The binder covered a largely hydrophobic surface of Soj, a sporulation initiation inhibitor protein from Bacteroidales: a strand near the N terminus, the loop after it and neighboring helices, fringed with charged side chains.

Target sequence: MSKAKVISVLNHKGGVGKTTTTINLGGALRQKGYKVLLIDLDGQANLTESLGFSAELPQTIYGAMKGEYDLPIYEHKDGLSVVPSCLDLSAVETELINEAGRELILAHLIKGQKEKFDYILIDCPPLAVAAHA

Starting minibinder, 71 residues in three helices: MTEEGREAFKRILEKVEEAVENSDPELKKVYERFKEEEEGESVDPLSPEQEKLIAEALADVLIARARALNR

A model of the two together, with the target as the first chain:
Amino acid sequence: MSKAKVISVLNHKGGVGKTTTTINLGGALRQKGYKVLLIDLDGQANLTESLGFSAELPQTIYGAMKGEYDLPIYEHKDGLSVVPSCLDLSAVETELINEAGRELILAHLIKGQKEKFDYILIDCPPLAVAAHA
Amino acid sequence: MTEEGREAFKRILEKVEEAVENSDPELKKVYERFKEEEEGESVDPLSPEQEKLIAEALADVLIARARALNR
């Protein structure tokens, strides 16, 4: 009942949505009083950089997906929580894992967070078709 | 991904379209430009204010859907 709704950012044609849409949707939900987690799963790290996080953070989505640590959640102002991406070799290595493997890994990492957030928004083409859990 | 998951995703998109159609005519115009911008056919990009209006409409649809599923 209280599990987070997991949403890949939408394009009306089923493709990659805009990073600004992800950020603004997260902000609108947060302003309405919901707990929101944004996940930047894009190798270009557009969401991470747009929110003002360093491109050299010690822990990112890709290390978590490789099993190096739990999902690294950083706080942005206005109460948004963010899992950052990065531009390094780790992103390439994660992209080499097949799509089914990536989905299973991400689902596992997110599982514990569904009790802490109302909405989890994902900004990434490889997981754009992920449905609500 | 499961076929159920894809249908849920498609249904969310349909509900956003319905909400926009039944709302303020200005929001409908902004939504149509939003779709054109995603297709690369837009003449003018949306302003930050207009992007926030779209985000608020999306949020309202998501909240309404979550409440409908909450039985």
């Amino acid at each position: 009942m209280s599990k987070a709704k997991v949403i890949s950012v939408l394009n009306h044609k089923g493709g990659v949505g805009k990073t600004t849409t992800t950020i603004n949707l997260g902000g609108a939900l947060r302003q309405k009083g919901y707990k929101v987690l944004l996940i930047d799963l894009d190798g270009q790290a557009n969401l991470t950089e747009s929110l003002g996080f360093s491109a050299e953070l010690p822990q990112t989505i890709y290390g978590a997906m490789k099993g190096e640590y739990d999902l690294p959640i950083y706080e942005h102002k206005d109460g948004l929580s963010v899992v950052p991406s990065c531009l390094d070799l780790s992103a390439v290595e994660t992209e080499l894992i097949n799509e089914a493997g990536r989905e299973l890994i991400l689902a596992h990492l997110i599982k514990g967070q569904k009790e802490k957030f109302d909405y989890i928004l994902i900004d990434c083409p490889p997981l754009a078709v992920a449905a609500h859990a | 991904m499961t076929e159920e998951g894809r249908e849920a995703f498609k249904r969310i998109l349909e509900k956003v379209e319905e909400a926009v159609e039944n709302s303020d005519p200005e929001l409908k115009k902004v939504y149509e430009r939003f779709k054109e911008e995603e297709e690369g056919e837009s003449v003018d990009p949306l302003s930050p204010e207009q992007e926030k209006l779209i985000a608020e409409a999306l949020a309202d649809v998501l909240i309404a859907r979550a409440r409908a599923l909450n039985r």

All structures and binding effects here were computed, not measured. Each step tested one or more swaps against the incumbent, the best design so far. Swaps always name binder residues.

## Step 1: E39K, A59S

With E39K and A59S, predicted affinity fell sharply. Binder E39 had rested against target K13, and binder A59 against target L29, but the variant could not be placed reliably. Charge repulsion or a hydroxyl on a hydrophobic patch may have been responsible.

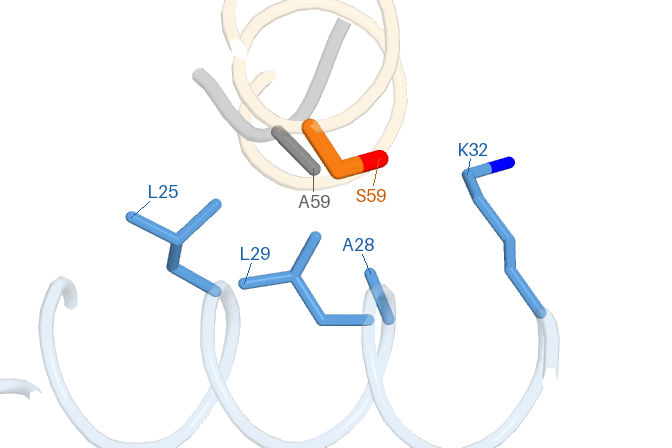
A59S, with the old side chain gray, the new one orange, and target L25, A28, L29 and K32 blue. Here and below, any dashes link polar atoms that lie close in one sampled model; the text counts only contacts that most of the models share.

## Step 2: E38Q, I63V

E38Q with I63V was predicted to be roughly neutral. Glutamine stayed against target N11 but lost the hydrogen bond to the H12 backbone. The smaller valine kept target Y34 while letting go of L29 and K32. Neither swap was retained.

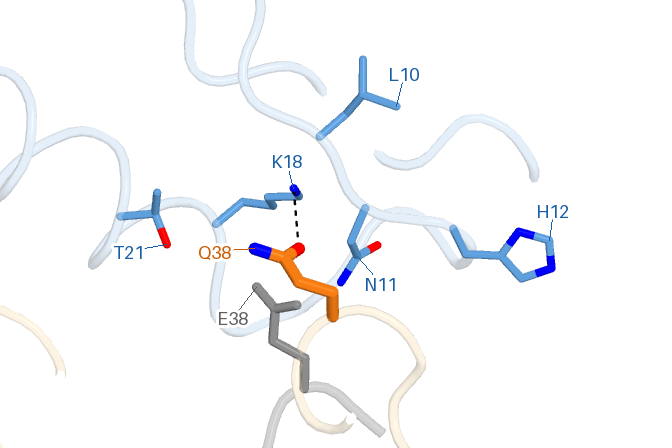
E38Q beside target L10, N11, H12, K18 and T21.

## Step 3: F34Y, D60L, N70Y

For modelled binding, F34Y, D60L and N70Y together were very harmful. No dependable pose emerged. Leucine could not reproduce the salt bridge from binder D60 to target K32, a plausible cost, though either tyrosine might also have interfered.

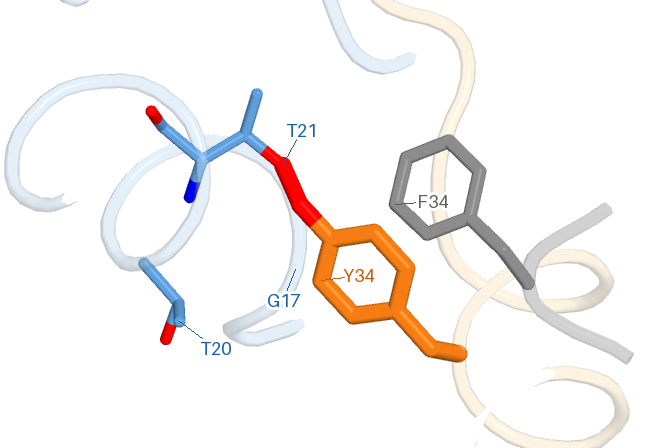
F34Y near target G17, T20 and T21.

## Step 4: E37Q

Carrying E37Q, the binder formed a predicted interaction about as strong as the incumbent's. Removing this helix 2 charge broke a salt bridge with target K18, while binder E56 gained one with target K32, perhaps compensating. The starting design stayed.

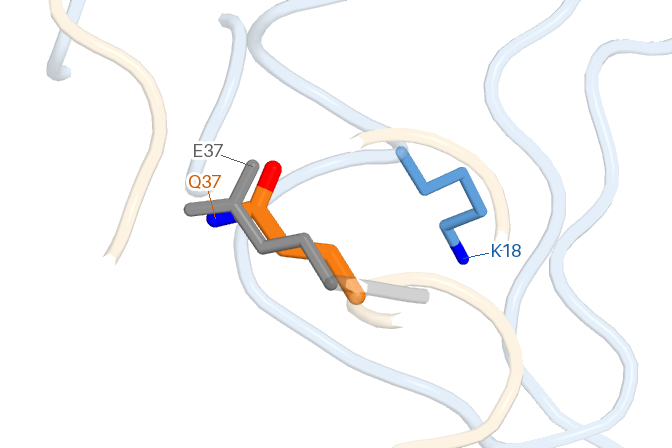
E37Q with target K18.

## Step 5: A59S, R67M

After A59S and R67M, computed binding moved steeply downward, leaving no reliable pose. Binder R67 had only grazed target Y34, whereas binder A59 had sat against target L29. This second setback involving serine suggested that position 59 disliked polarity, although A59S was never tested alone.

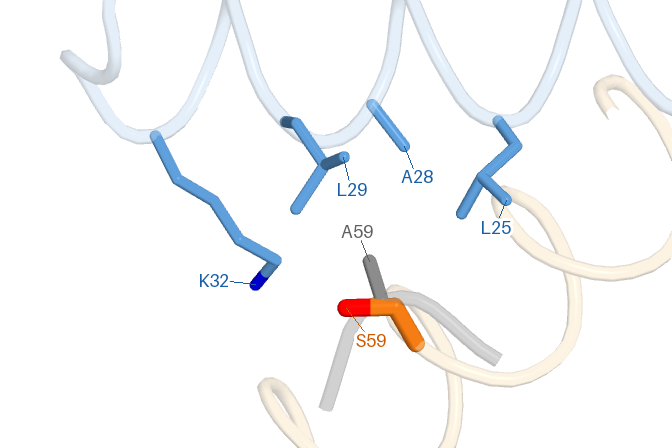
A59S overlaid on the earlier pose, with target L25, A28, L29 and K32.

## Step 6: E38K, A66K

With E38K and A66K, expected affinity dropped far below the incumbent's, and the binder's placement became uncertain. Binder E38 had engaged target N11 and H12, and binder A66 had lain near target K5. Either new lysine could have been repelled by this lysine-rich region.

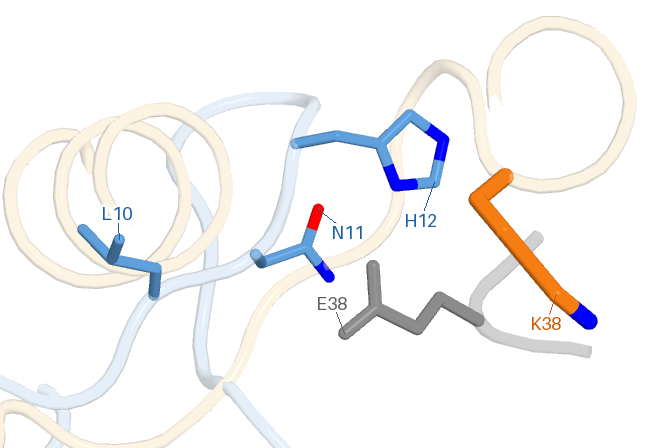
E38K overlaid on the earlier pose, with target L10, N11 and H12.

## Step 7: E38Q

E38Q alone was probably neutral, according to the prediction. Glutamine still met target N11, and its backbone hydrogen-bonded to that of target H12, so the negative charge seemed dispensable. The starting design remained the incumbent.

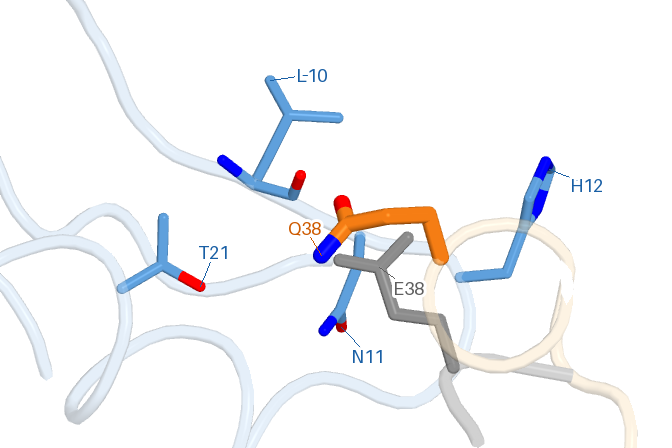
E38Q with target L10, N11, H12 and T21.

## Step 8: F9W, E38Q

For predicted binding, F9W with E38Q was beneficial. On binder helix 1, phenylalanine had leaned on target L10. The larger tryptophan spread across target I7, S8, V9 and L10 and hydrogen-bonded to the L10 backbone. Binder E4 also gained a salt bridge with target K114. Since E38Q alone had been neutral, tryptophan probably supplied the gain. Both swaps were kept.

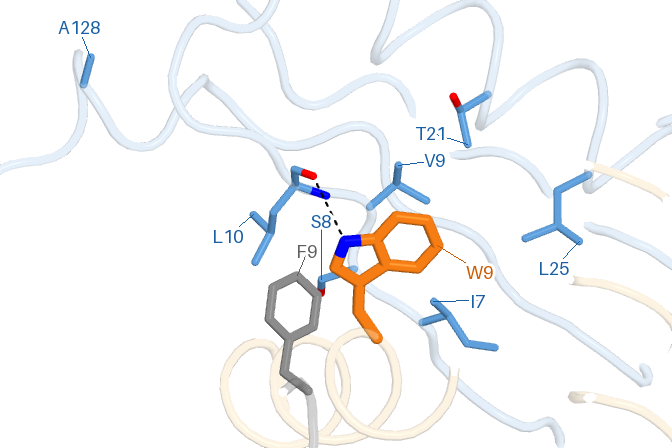
F9W with target I7, S8, V9, L10, T21 and L25.

## Step 9: R6K, E39G, L58Y

Carrying R6K, E39G and L58Y, the binder was predicted to bind far more weakly than the new incumbent. Binder R6 had contacted target L10 and paired with target E103, a reach lysine might not match. Flexible glycine or bulky tyrosine could also have hurt, and no trustworthy pose separated these explanations.

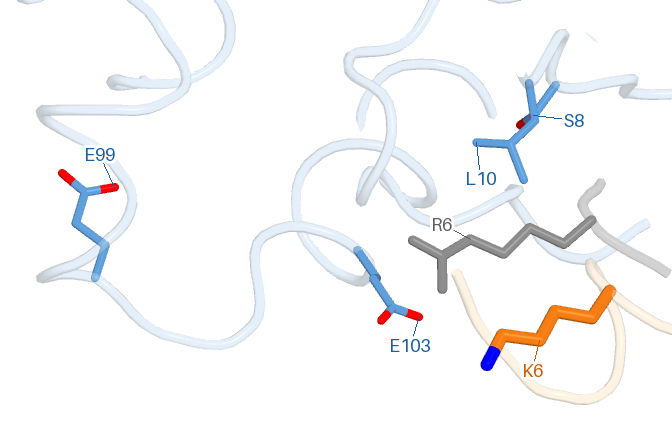
R6K among target S8, L10, E99 and E103.

## Step 10: M1L, I12Y

Modelled binding moved downward after M1L and I12Y. Leucine just reached target C124, and tyrosine traded isoleucine's packing against target I7 for a glancing contact with L25. Salt bridges to target K114 and E103 vanished, as did a backbone hydrogen bond to target S8, suggesting that helix 1 had been unsettled.

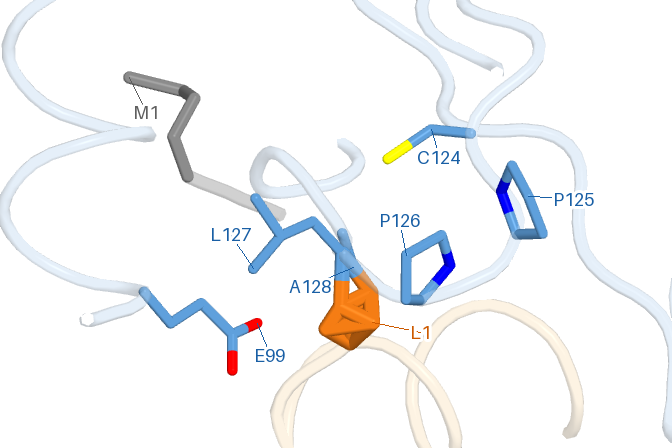
M1L, with the old binder overlaid on the new pose, near target E99 and C124 through A128.

## Step 11: S42T, L58F

With S42T and L58F, computed affinity fell. Threonine lost a faint contact with target K13, while phenylalanine met target L25 more fully than leucine had. The contacts did not explain the decline.

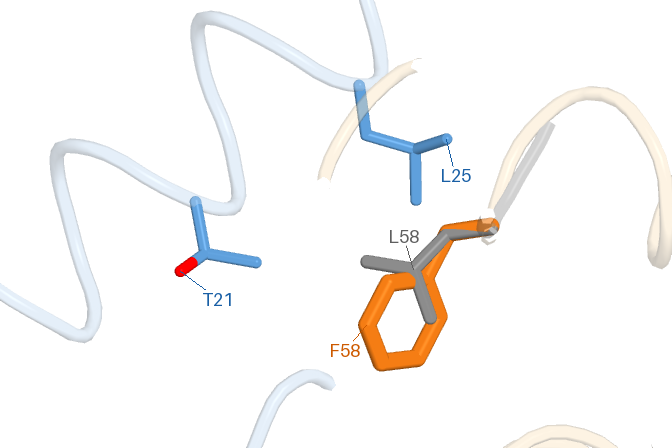
L58F beside target T21 and L25.

## Step 12: W9D, N70G

W9D with N70G gave a much worse predicted binder, with no credible pose. Small, charged aspartate replaced the ring lying along target I7 through L10, the likelier cause, since binder N70 had merely brushed target S2. The step 8 design stood.

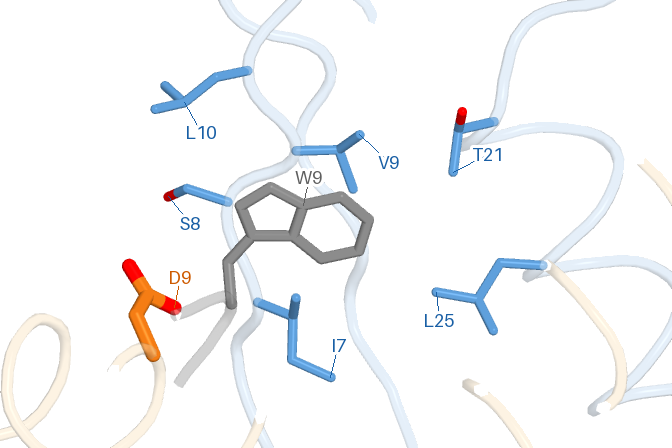
W9D with target I7, S8, V9, L10, T21 and L25.

## Step 13: E37Q, A55G

E37Q and A55G benefited modelled binding, and both were carried forward. Glutamine made no lasting contact. Alanine had pressed against target N24, whereas glycine only skimmed N24, L25 and A28, and binder A59 now reached target A28. Removing a methyl group may have let helix 3 settle closer. E37Q alone had been neutral, though in an earlier design.

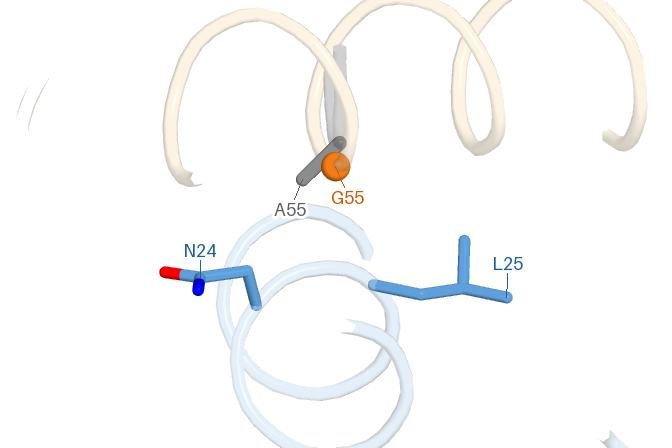
A55G next to target N24 and L25.

## Step 14: L58R, A59L

Carrying L58R and A59L, the binder had a far weaker computed interaction and no settled placement. Binder L58 had rested on target L25, and binder A59 on target A28 and L29. Burying a charge or overfilling the alanine's space could have spoiled that fit.

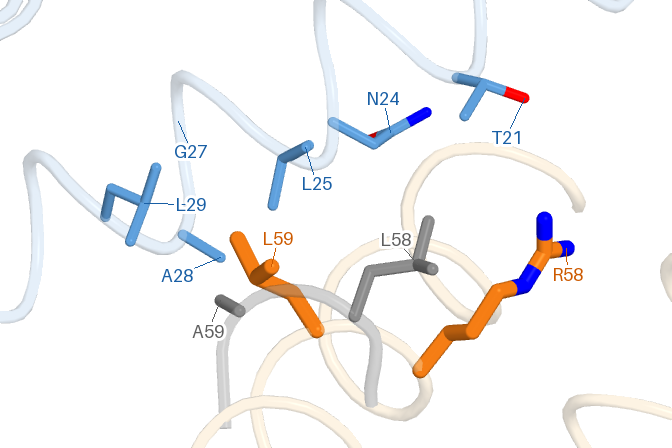
A59L and L58R overlaid on the earlier pose, with target T21, N24, L25, A28 and L29.

## Step 15: A8M, K29E, N70D

After A8M, K29E and N70D, predicted binding moved upward, and all three were kept. Methionine lay against target K5 and I7, where alanine had hardly reached the strand. Aspartate gave the previously disengaged position 70 a hydrogen bond to target S2 and a salt bridge with K5. Binder position 29 stayed off the interface. Individual contributions were not separated.

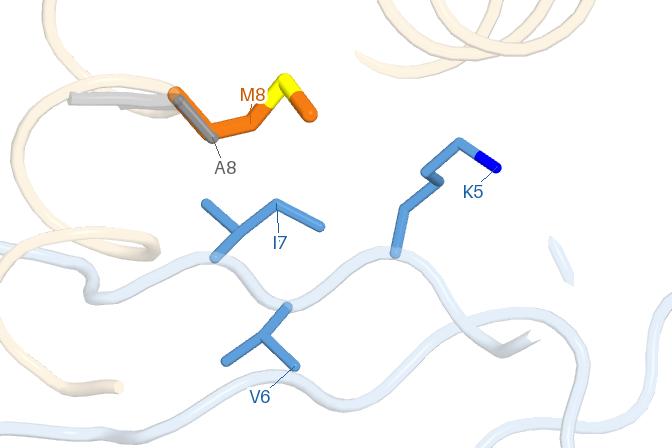
A8M alongside target K5, V6 and I7.

## Step 16: A68E

With A68E, predicted affinity rose, giving a new incumbent. Neither side chain made steady contact with the target. Binder M1 shifted from target A107 to C124, and binder T2 from target E103 to L106, but these distant changes offered no clear explanation.

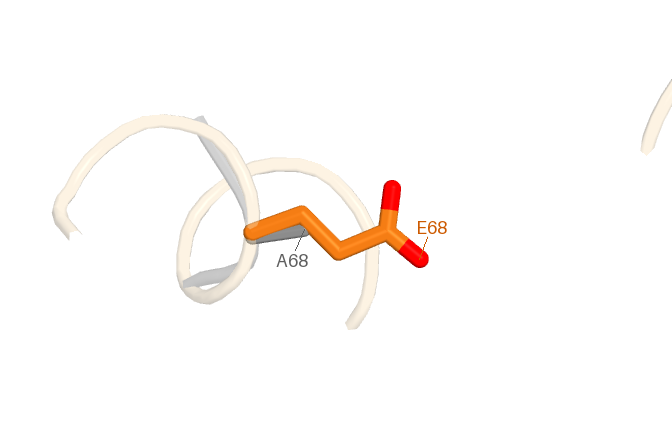
A68E, with no target residue near enough to draw.

## Step 17: G55A, D70N

The reversions G55A and D70N were predicted to make a much poorer binder. Alanine returned to target N24, and binder A59 lost target A28. Asparagine hydrogen-bonded to target K5 but gave up the salt bridge and the bond to target S2. This supported a role for glycine, aspartate or both.

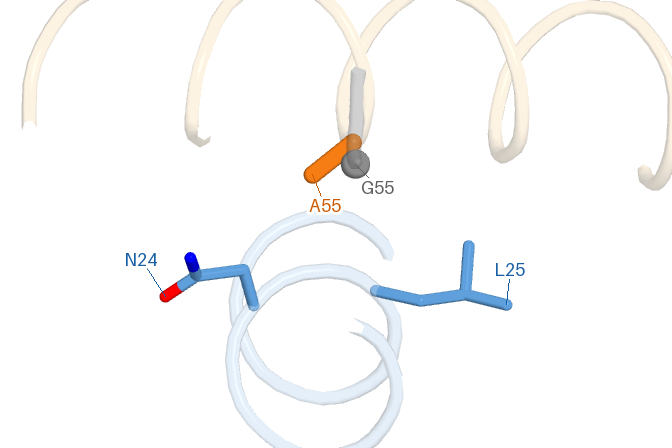
G55A beside target N24 and L25.

## Step 18: V20A, V30A

For computed binding, V20A and V30A were inconsequential and were not kept. Neither position held a steady target contact before or after, which probably explained the tolerance.

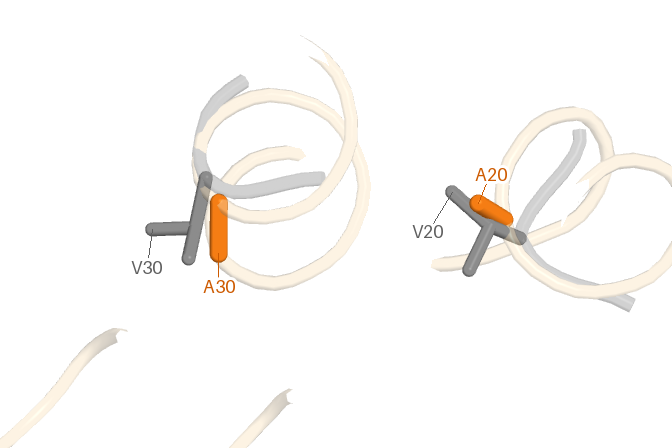
V20A and V30A, with no target residue near enough to draw.

## What the predictions favored

The best design came from step 16 and was predicted to bind far better than the start. It carried A8M, F9W, K29E, E37Q, E38Q, A55G, A68E and N70D.

Final sequence: MTEEGREMWKRILEKVEEAVENSDPELKEVYERFKEQQEGESVDPLSPEQEKLIGEALADVLIARARELDR

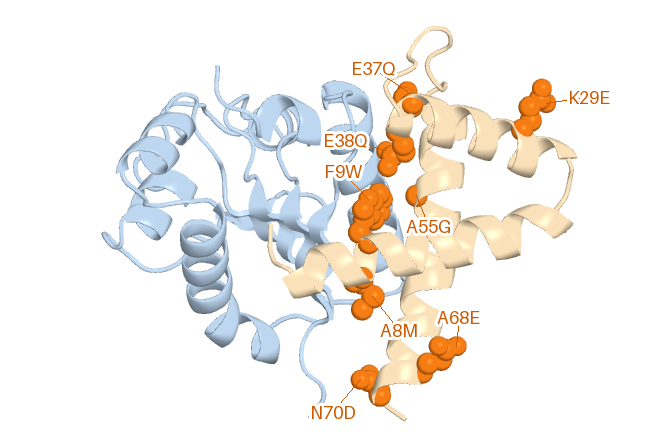
The final complex, with the target pale blue, the binder pale orange and side chains changed from the start as orange spheres.

Along the target strand, the predictions favored large hydrophobic side chains on binder helix 1, most clearly W9 and possibly M8. Against the target helix spanning N24 to L29, they favored small binder residues, G55 and A59, flanked by aliphatic L58, L62 and I63. Around this core, binder E4, R6, D60 and D70 met opposite charges at target K114, E103, K32 and K5, respectively. Binder position 38 accepted glutamate or glutamine, and E68 helped for no evident reason.

The warnings came from combined swaps and were therefore less certain. The predictions argued against charge at binder positions 9 and 58, aromatic bulk at 12 and 58, a polar or larger residue at 59, and lysines at 38, 39 or 66, close to the target's own positive charges.